# Designing a minibinder for a KGK family protein from Nostocales

Target, the KGK family protein: MNKIFQPLECDSDVLLFNNTTYLVSQFKELIRSDFANKFHNHINSNYLVSIPEALFKIEDIIWKFDGQGINCRILRVSSTGWKPGKLRIRISTEIIPPPPSNPRVGTQIQYKIGLEFCPDEPDEPAEPESPLDDIRKMMQAT

Starting binder: SNKELLYTYIAFKANYLYKNPRGQLSKKQIKEIIKYLKIAKKESENPKLKVFIQQVIDNFEAL

Structure prediction before any mutation:
Amino acid sequence: MNKIFQPLECDSDVLLFNNTTYLVSQFKELIRSDFANKFHNHINSNYLVSIPEALFKIEDIIWKFDGQGINCRILRVSSTGWKPGKLRIRISTEIIPPPPSNPRVGTQIQYKIGLEFCPDEPDEPAEPESPLDDIRKMMQAT
Amino acid sequence: SNKELLYTYIAFKANYLYKNPRGQLSKKQIKEIIKYLKIAKKESENPKLKVFIQQVIDNFEAL
């Protein structure tokens, strides 16, 4: 079975896991924080590969999470209604050396989080009852 | 935070509907959207979001 995971590019889309909702931006920050807390010191201490003849510096690390993903529902700004599917993450780590003019700055590590989504069912047009239905339902969820 | 999620979603959804009408929004629907946007603007604690919401309100009010 071929699953096609597509990137979620709208930070204002909403994810639902059982009873908890997140903006895509909020979910990315949770992932970023957890990953950084666990891996920052290791990456900061282990981005060099050395042998007697040479020193090689890692500039980028791509962390791939190619499993099935986890169950969630998504409400996209650009579409209507909650869609069930699988959510997967991608993490890239950029290692930025200090500038030569100011070595006291130290090495900076940036974490970029991407989310990918694979719908459980093929995209079929679902006619909404009203263009405002998703907004109304969100207002009622408060 | 759950409330800020709501206000953020409403702002961006309303802006999407303004820019991408699939059919005509009725005058009643436009008033309803503006009502929700005004609530979101009043309640949000995010100054940048408040500015964006006002821009969307202005756009809908010009219709």

Nothing here is measured in a laboratory: all structures and effects on binding are computed.

## The binder's first helix

Q: What happens with phenylalanine in place of binder Tyr9 and histidine in place of Phe12? Tyr9 lies against target Val14, Leu75, Val77, Asp134 and Met138, and Phe12 against target Ser12.

A: Computed binding goes up, and this design becomes the reference for further substitutions. Phe9 keeps the same neighbors, while His12 adds a hydrogen bond to Ser12. Removing a hydroxyl from a mostly oily pocket could help, as could giving serine a polar partner.

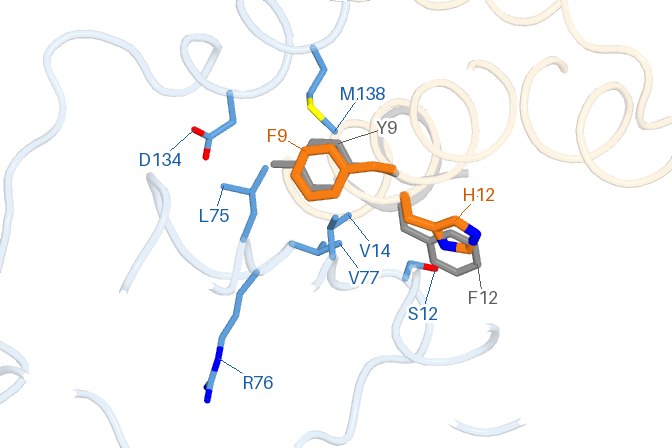
Phenylalanine replaces Tyr9 and histidine replaces Phe12 (old side chains gray, new orange) near target Ser12, Val14, Leu75 and Met138 (blue). Only one of the repeated predictions is pictured each time, with dashes for its possible hydrogen bonds; the discussion ignores those that don't recur across predictions.

Q: Binder Leu6 touches target Met138, Ala141 and Thr142. How does isoleucine in its place fare?

A: The modelled interaction gets much stronger, and Ile6 joins the reference. Its partners are unchanged, so contacts alone do not explain the gain; its branching may fit this surface better.

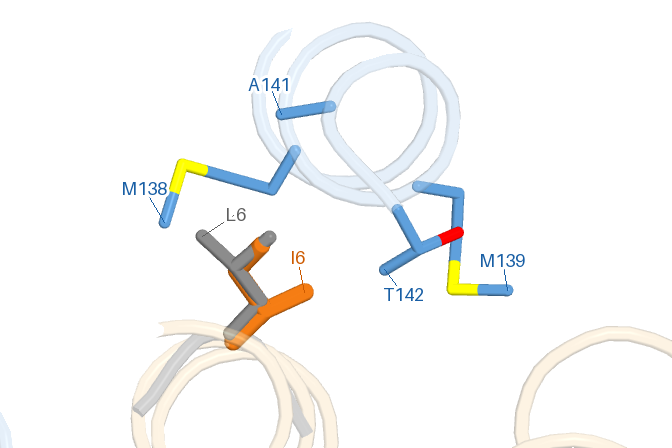
Isoleucine replaces Leu6 beside target Met138, Ala141 and Thr142.

## The second helix and connecting loop

Q: What about aspartate in place of binder Glu32 and proline in place of Ile33? Both original residues meet target Leu132, and Glu32 forms a salt bridge with target Arg136.

A: The pair underperforms in silico and is dropped. Pro33 still meets Leu132, but Asp32 only grazes it and loses the bridge. Binder Leu25 and Gln29 also lose contact. Aspartate may be too short, and proline may distort the helix.

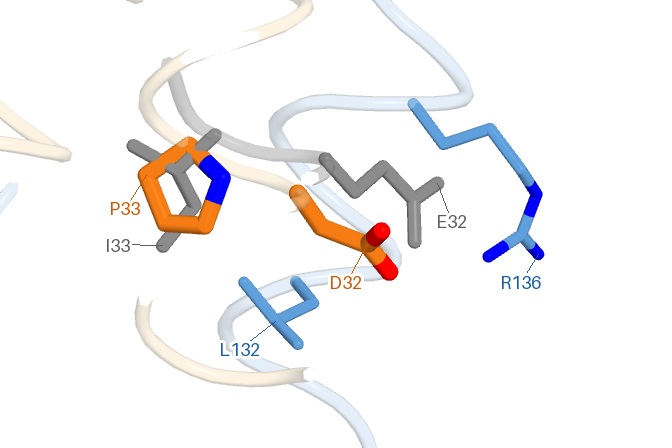
Aspartate replaces Glu32 and proline replaces Ile33 near target Leu132 and Arg136.

Q: Binder Pro21, in the loop, has no lasting contact with the target. What does lysine in its place do?

A: Computed binding is essentially level, so the reference stands. Lys21 finds no partner either, probably being too distant. Binder Leu17 loses touch with target Pro131 at no evident cost.

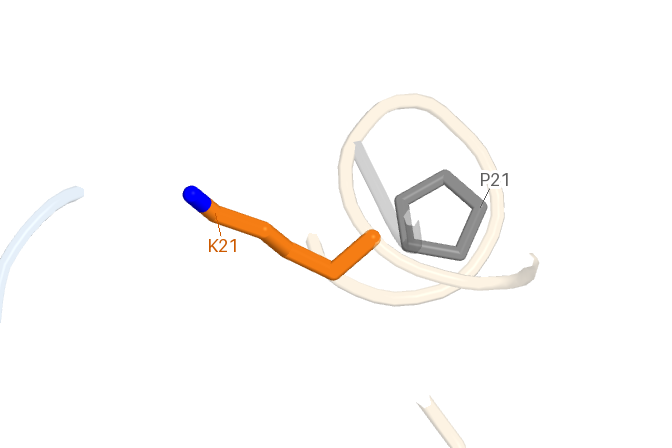
Lysine replaces Pro21, with no target residue near enough to show.

## The middle of the interface

Q: This round puts isoleucine in place of binder Phe9, in the pocket around target Leu75, and aspartate in place of Glu32, the partner of target Arg136. What follows?

A: The calculation strongly disfavors the pair, which is discarded. The binder cannot be placed reliably, leaving its contacts unknown. Isoleucine may fill the pocket poorly, though a shorter acid could also contribute.

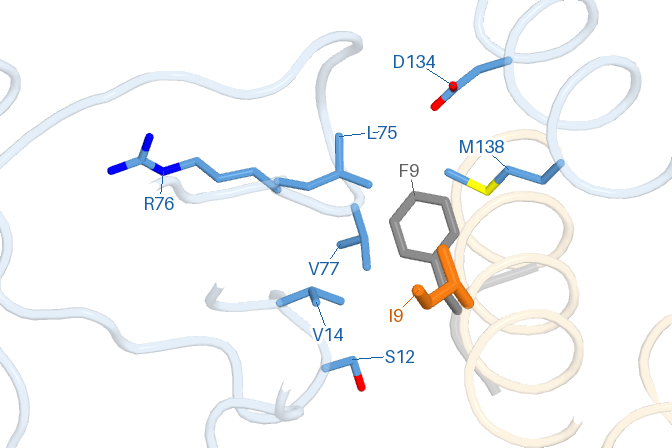
Isoleucine replaces Phe9 among target Val14, Leu75, Val77 and Met138.

Q: On the binder's second helix, Tyr36 rests against target Ile135, Arg136 and Met139. How does glutamate do in its place?

A: Computed binding falls sharply, so Tyr36 stays. Glu36 touches Ile135 and Met139 but loses Arg136, despite their opposite charges. A broad ring probably covers this largely nonpolar patch better than a carboxylate.

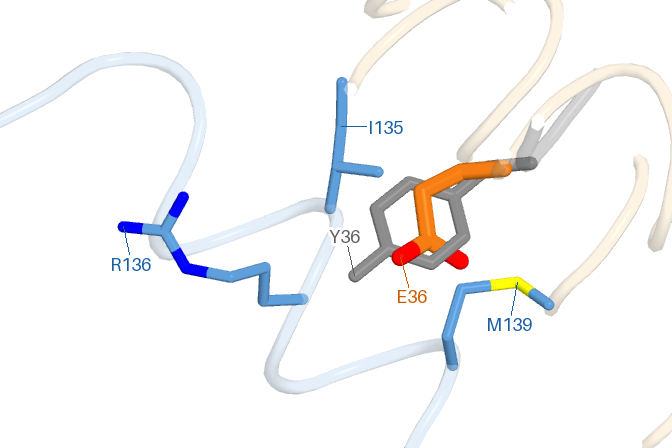
Glutamate replaces Tyr36 near target Ile135, Arg136 and Met139.

Q: What comes of serine in place of binder Phe9, in the oily pocket, and leucine in place of His12, which hydrogen-bonds to target Ser12?

A: Together they are predicted to impair binding severely, and neither is kept. No dependable bound structure emerges. Serine would likely leave the pocket underfilled, and leucine's side chain cannot hydrogen-bond, but their effects cannot be separated.

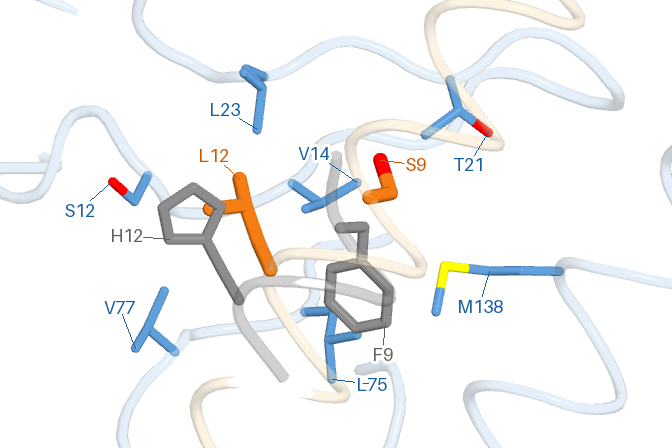
Serine replaces Phe9 and leucine replaces His12 near target Ser12, Val14 and Leu75.

Q: Binder Ile10, on the first helix, contacts target Ile135, Met138 and Met139. What if glutamate takes its place?

A: The modelled interaction gets weaker, and the reference holds. Glu10 retains Ile135 and Met139 but not Met138, while binder Ile6 picks up Met139. Placing a charge among hydrophobic side chains is the likely cost.

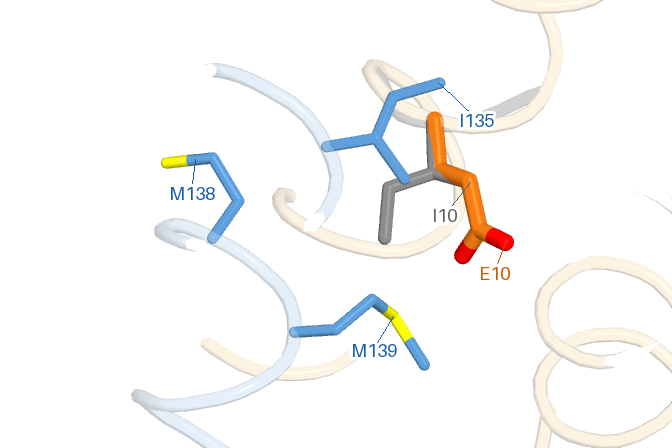
Glutamate replaces Ile10 beside target Ile135, Met138 and Met139.

Q: How do methionine in place of binder Lys13 and leucine in place of Tyr36 perform? Lys13 hydrogen-bonds to the target backbone at Val77 and Ser79, pairs with Asp134 and touches Ile135; Tyr36 covers target Ile135, Arg136 and Met139.

A: They underperform badly in silico and are set aside. The binder's placement is too uncertain to assign contacts. Losing lysine's charged tip, tyrosine's ring or both could be responsible.

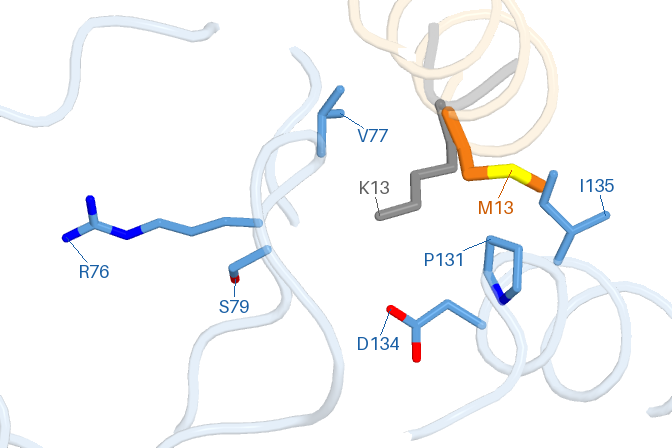
Methionine replaces Lys13, overlaid on the earlier design's pose near target Val77, Ser79 and Asp134.

## Along the first helix

Q: Binder Leu5 sits on target strand residues Val14, Thr21, Tyr22 and Leu23. What does isoleucine in its place bring?

A: Predicted binding hardly moves, and Leu5 remains. Ile5 keeps those partners and adds target Gln26, suggesting that either hydrophobic shape suits this surface.

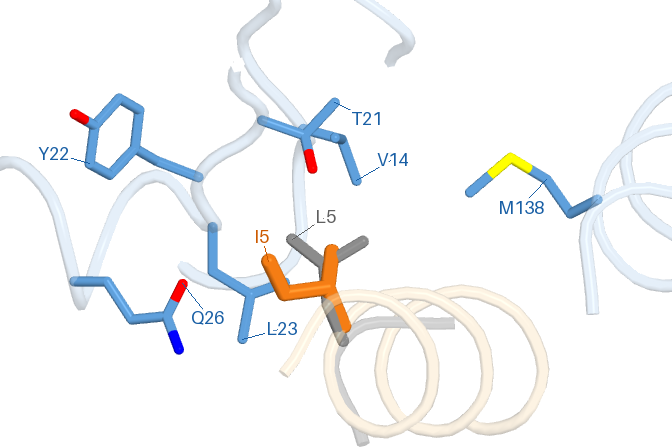
Isoleucine replaces Leu5 near target Val14, Thr21, Tyr22, Leu23 and Gln26.

Q: What about serine in place of binder Asn2, which hydrogen-bonds to target Thr21, and alanine in place of Tyr16, which leans on target Val77 and Ser78?

A: Computed binding goes down, and both are dropped. Ser2 has no stable partner, Ala16 only brushes Val77, and binder Leu17 leaves target Pro131. The missing ring plausibly matters, although this round does not isolate it.

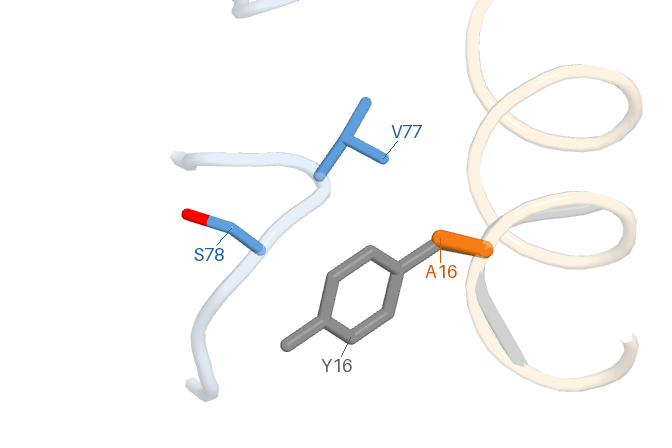
Alanine replaces Tyr16 beside target Val77 and Ser78.

Q: Binder Leu17 touches target Pro131. How does lysine in its place fare?

A: The calculation disfavors it, so Leu17 stays. Lys17 still reaches Pro131; binder Ile10 loses target Met138, and Ile6 gains target Met139. These shifts offer no clear explanation, though proline's nonpolar ring may prefer an uncharged neighbor.

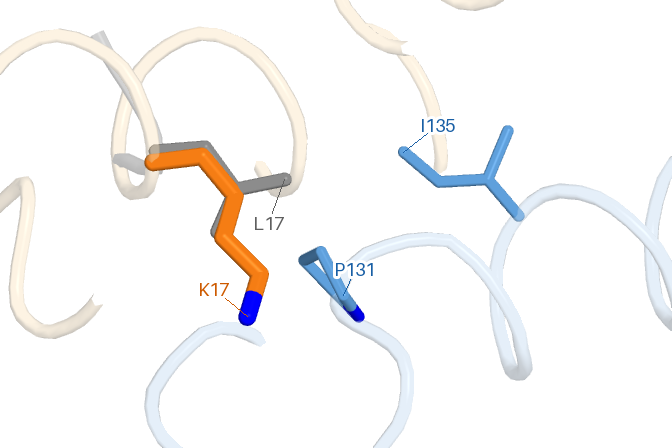
Lysine replaces Leu17 near target Pro131 and Ile135.

Q: What happens with serine in place of binder Ile6 and valine in place of Ala14? Ile6 meets target Met138, Ala141 and Thr142, while Ala14 just reaches target Ile135.

A: The modelled interaction weakens, and neither substitution is retained. Ser6 keeps only Met138. Val14 settles against Ile135 and binder Lys3 reaches Thr142, but lost hydrophobic coverage at position 6 may outweigh these additions.

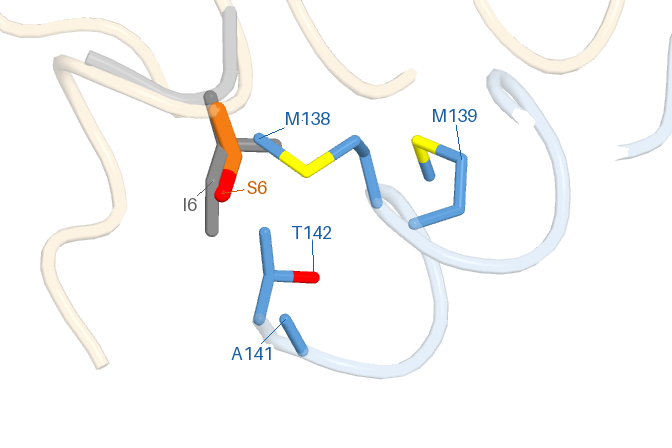
Serine replaces Ile6 beside target Met138, Ala141 and Thr142.

Q: And leucine in place of binder Ala14, at the edge of target Ile135, with glutamine in place of Tyr16, against target Val77 and Ser78?

A: Computed binding drops steeply, leaving the reference unchanged. Leu14 contacts Ile135, and Gln16 keeps only Val77. Contacts shift elsewhere too: binder Phe9, Ile10 and Leu25 each lose a partner, while others gain. Added bulk may nudge the helix, and the absent ring may also count.

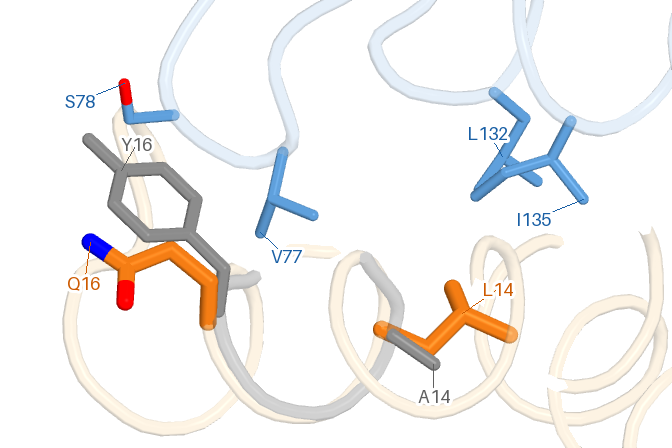
Glutamine replaces Tyr16 and leucine replaces Ala14 near target Val77, Ser78, Leu132 and Ile135.

Q: Binder Asn2 hydrogen-bonds to target Thr21, and Ile10 meets target Ile135, Met138 and Met139. What do aspartate in place of Asn2 and valine in place of Ile10 do?

A: They are predicted to improve binding, and both enter the reference. Asp2 loses the hydrogen bond, merely skimming Thr21, and Val10 loses Met138, while binder Ile6 and Tyr7 gain Met139. The smaller valine may let its neighbors settle closer, but either substitution could drive the gain.

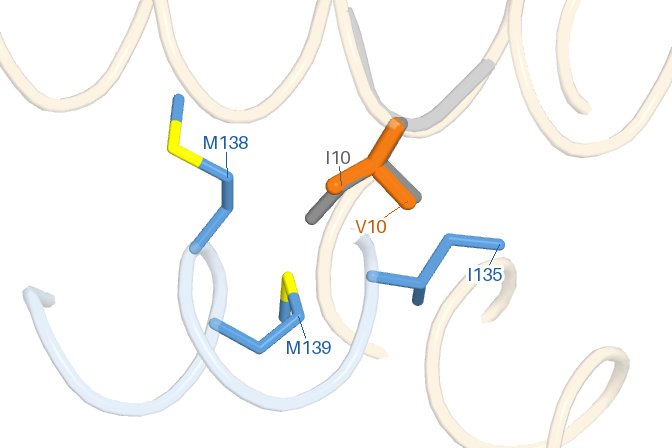
Valine replaces Ile10 beside target Ile135, Met138 and Met139.

Q: What results from phenylalanine in place of binder Tyr7, which touches target Met139 and Thr142, and asparagine in place of His12, the partner of target Ser12?

A: The pair performs about equally in silico and is not adopted. Phe7 keeps the same contacts, and Asn12 preserves the hydrogen bond. Tyr7's hydroxyl appears dispensable, and asparagine seems able to stand in for histidine.

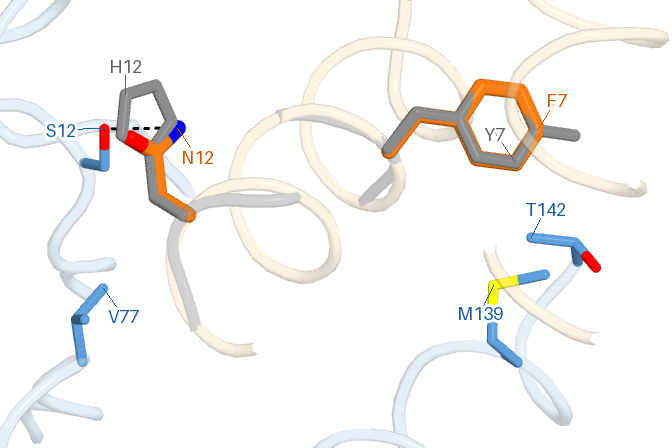
Phenylalanine replaces Tyr7 and asparagine replaces His12 near target Ser12, Met139 and Thr142.

## The whole interface

The best design carries Asp2, Ile6, Phe9, Val10 and His12. Its interface is confidently predicted, and its computed binding is far stronger than the starting binder's.

Final binder: SDKELIYTFVAHKANYLYKNPRGQLSKKQIKEIIKYLKIAKKESENPKLKVFIQQVIDNFEAL

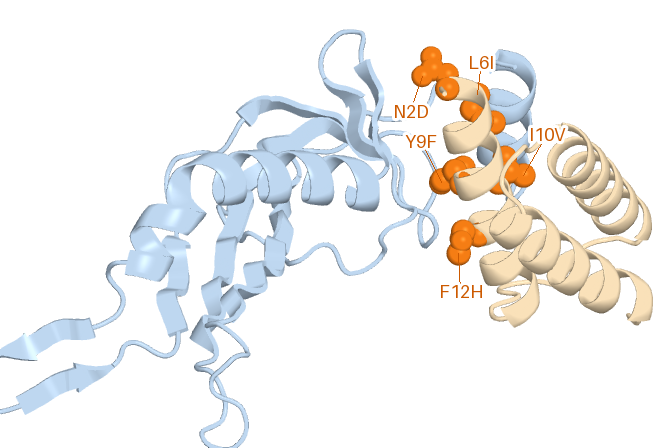
The final complex shows the target in pale blue and the binder in pale orange, with changed side chains as orange spheres.

The predictions favor a largely hydrophobic face on the binder's first helix: leucine or isoleucine at 5, isoleucine at 6, phenylalanine at 9 in the pocket around target Leu75, and a compact nonpolar residue at 10. Beside these, they favor a hydrogen-bonding residue at 12 for target Ser12, Lys13 for the target's loop backbone, Tyr16 and Leu17. On the second helix, they favor Tyr36 over target Ile135 and Met139, and Glu32 reaching target Arg136. Several of these preferences rest on paired substitutions and remain tentative.

The calculations argue against glutamate at binder positions 10 or 36 and lysine at 17. Less directly, they discourage removing the rings at 9 or 16, shrinking position 6, enlarging Ala14 and putting proline in the second helix.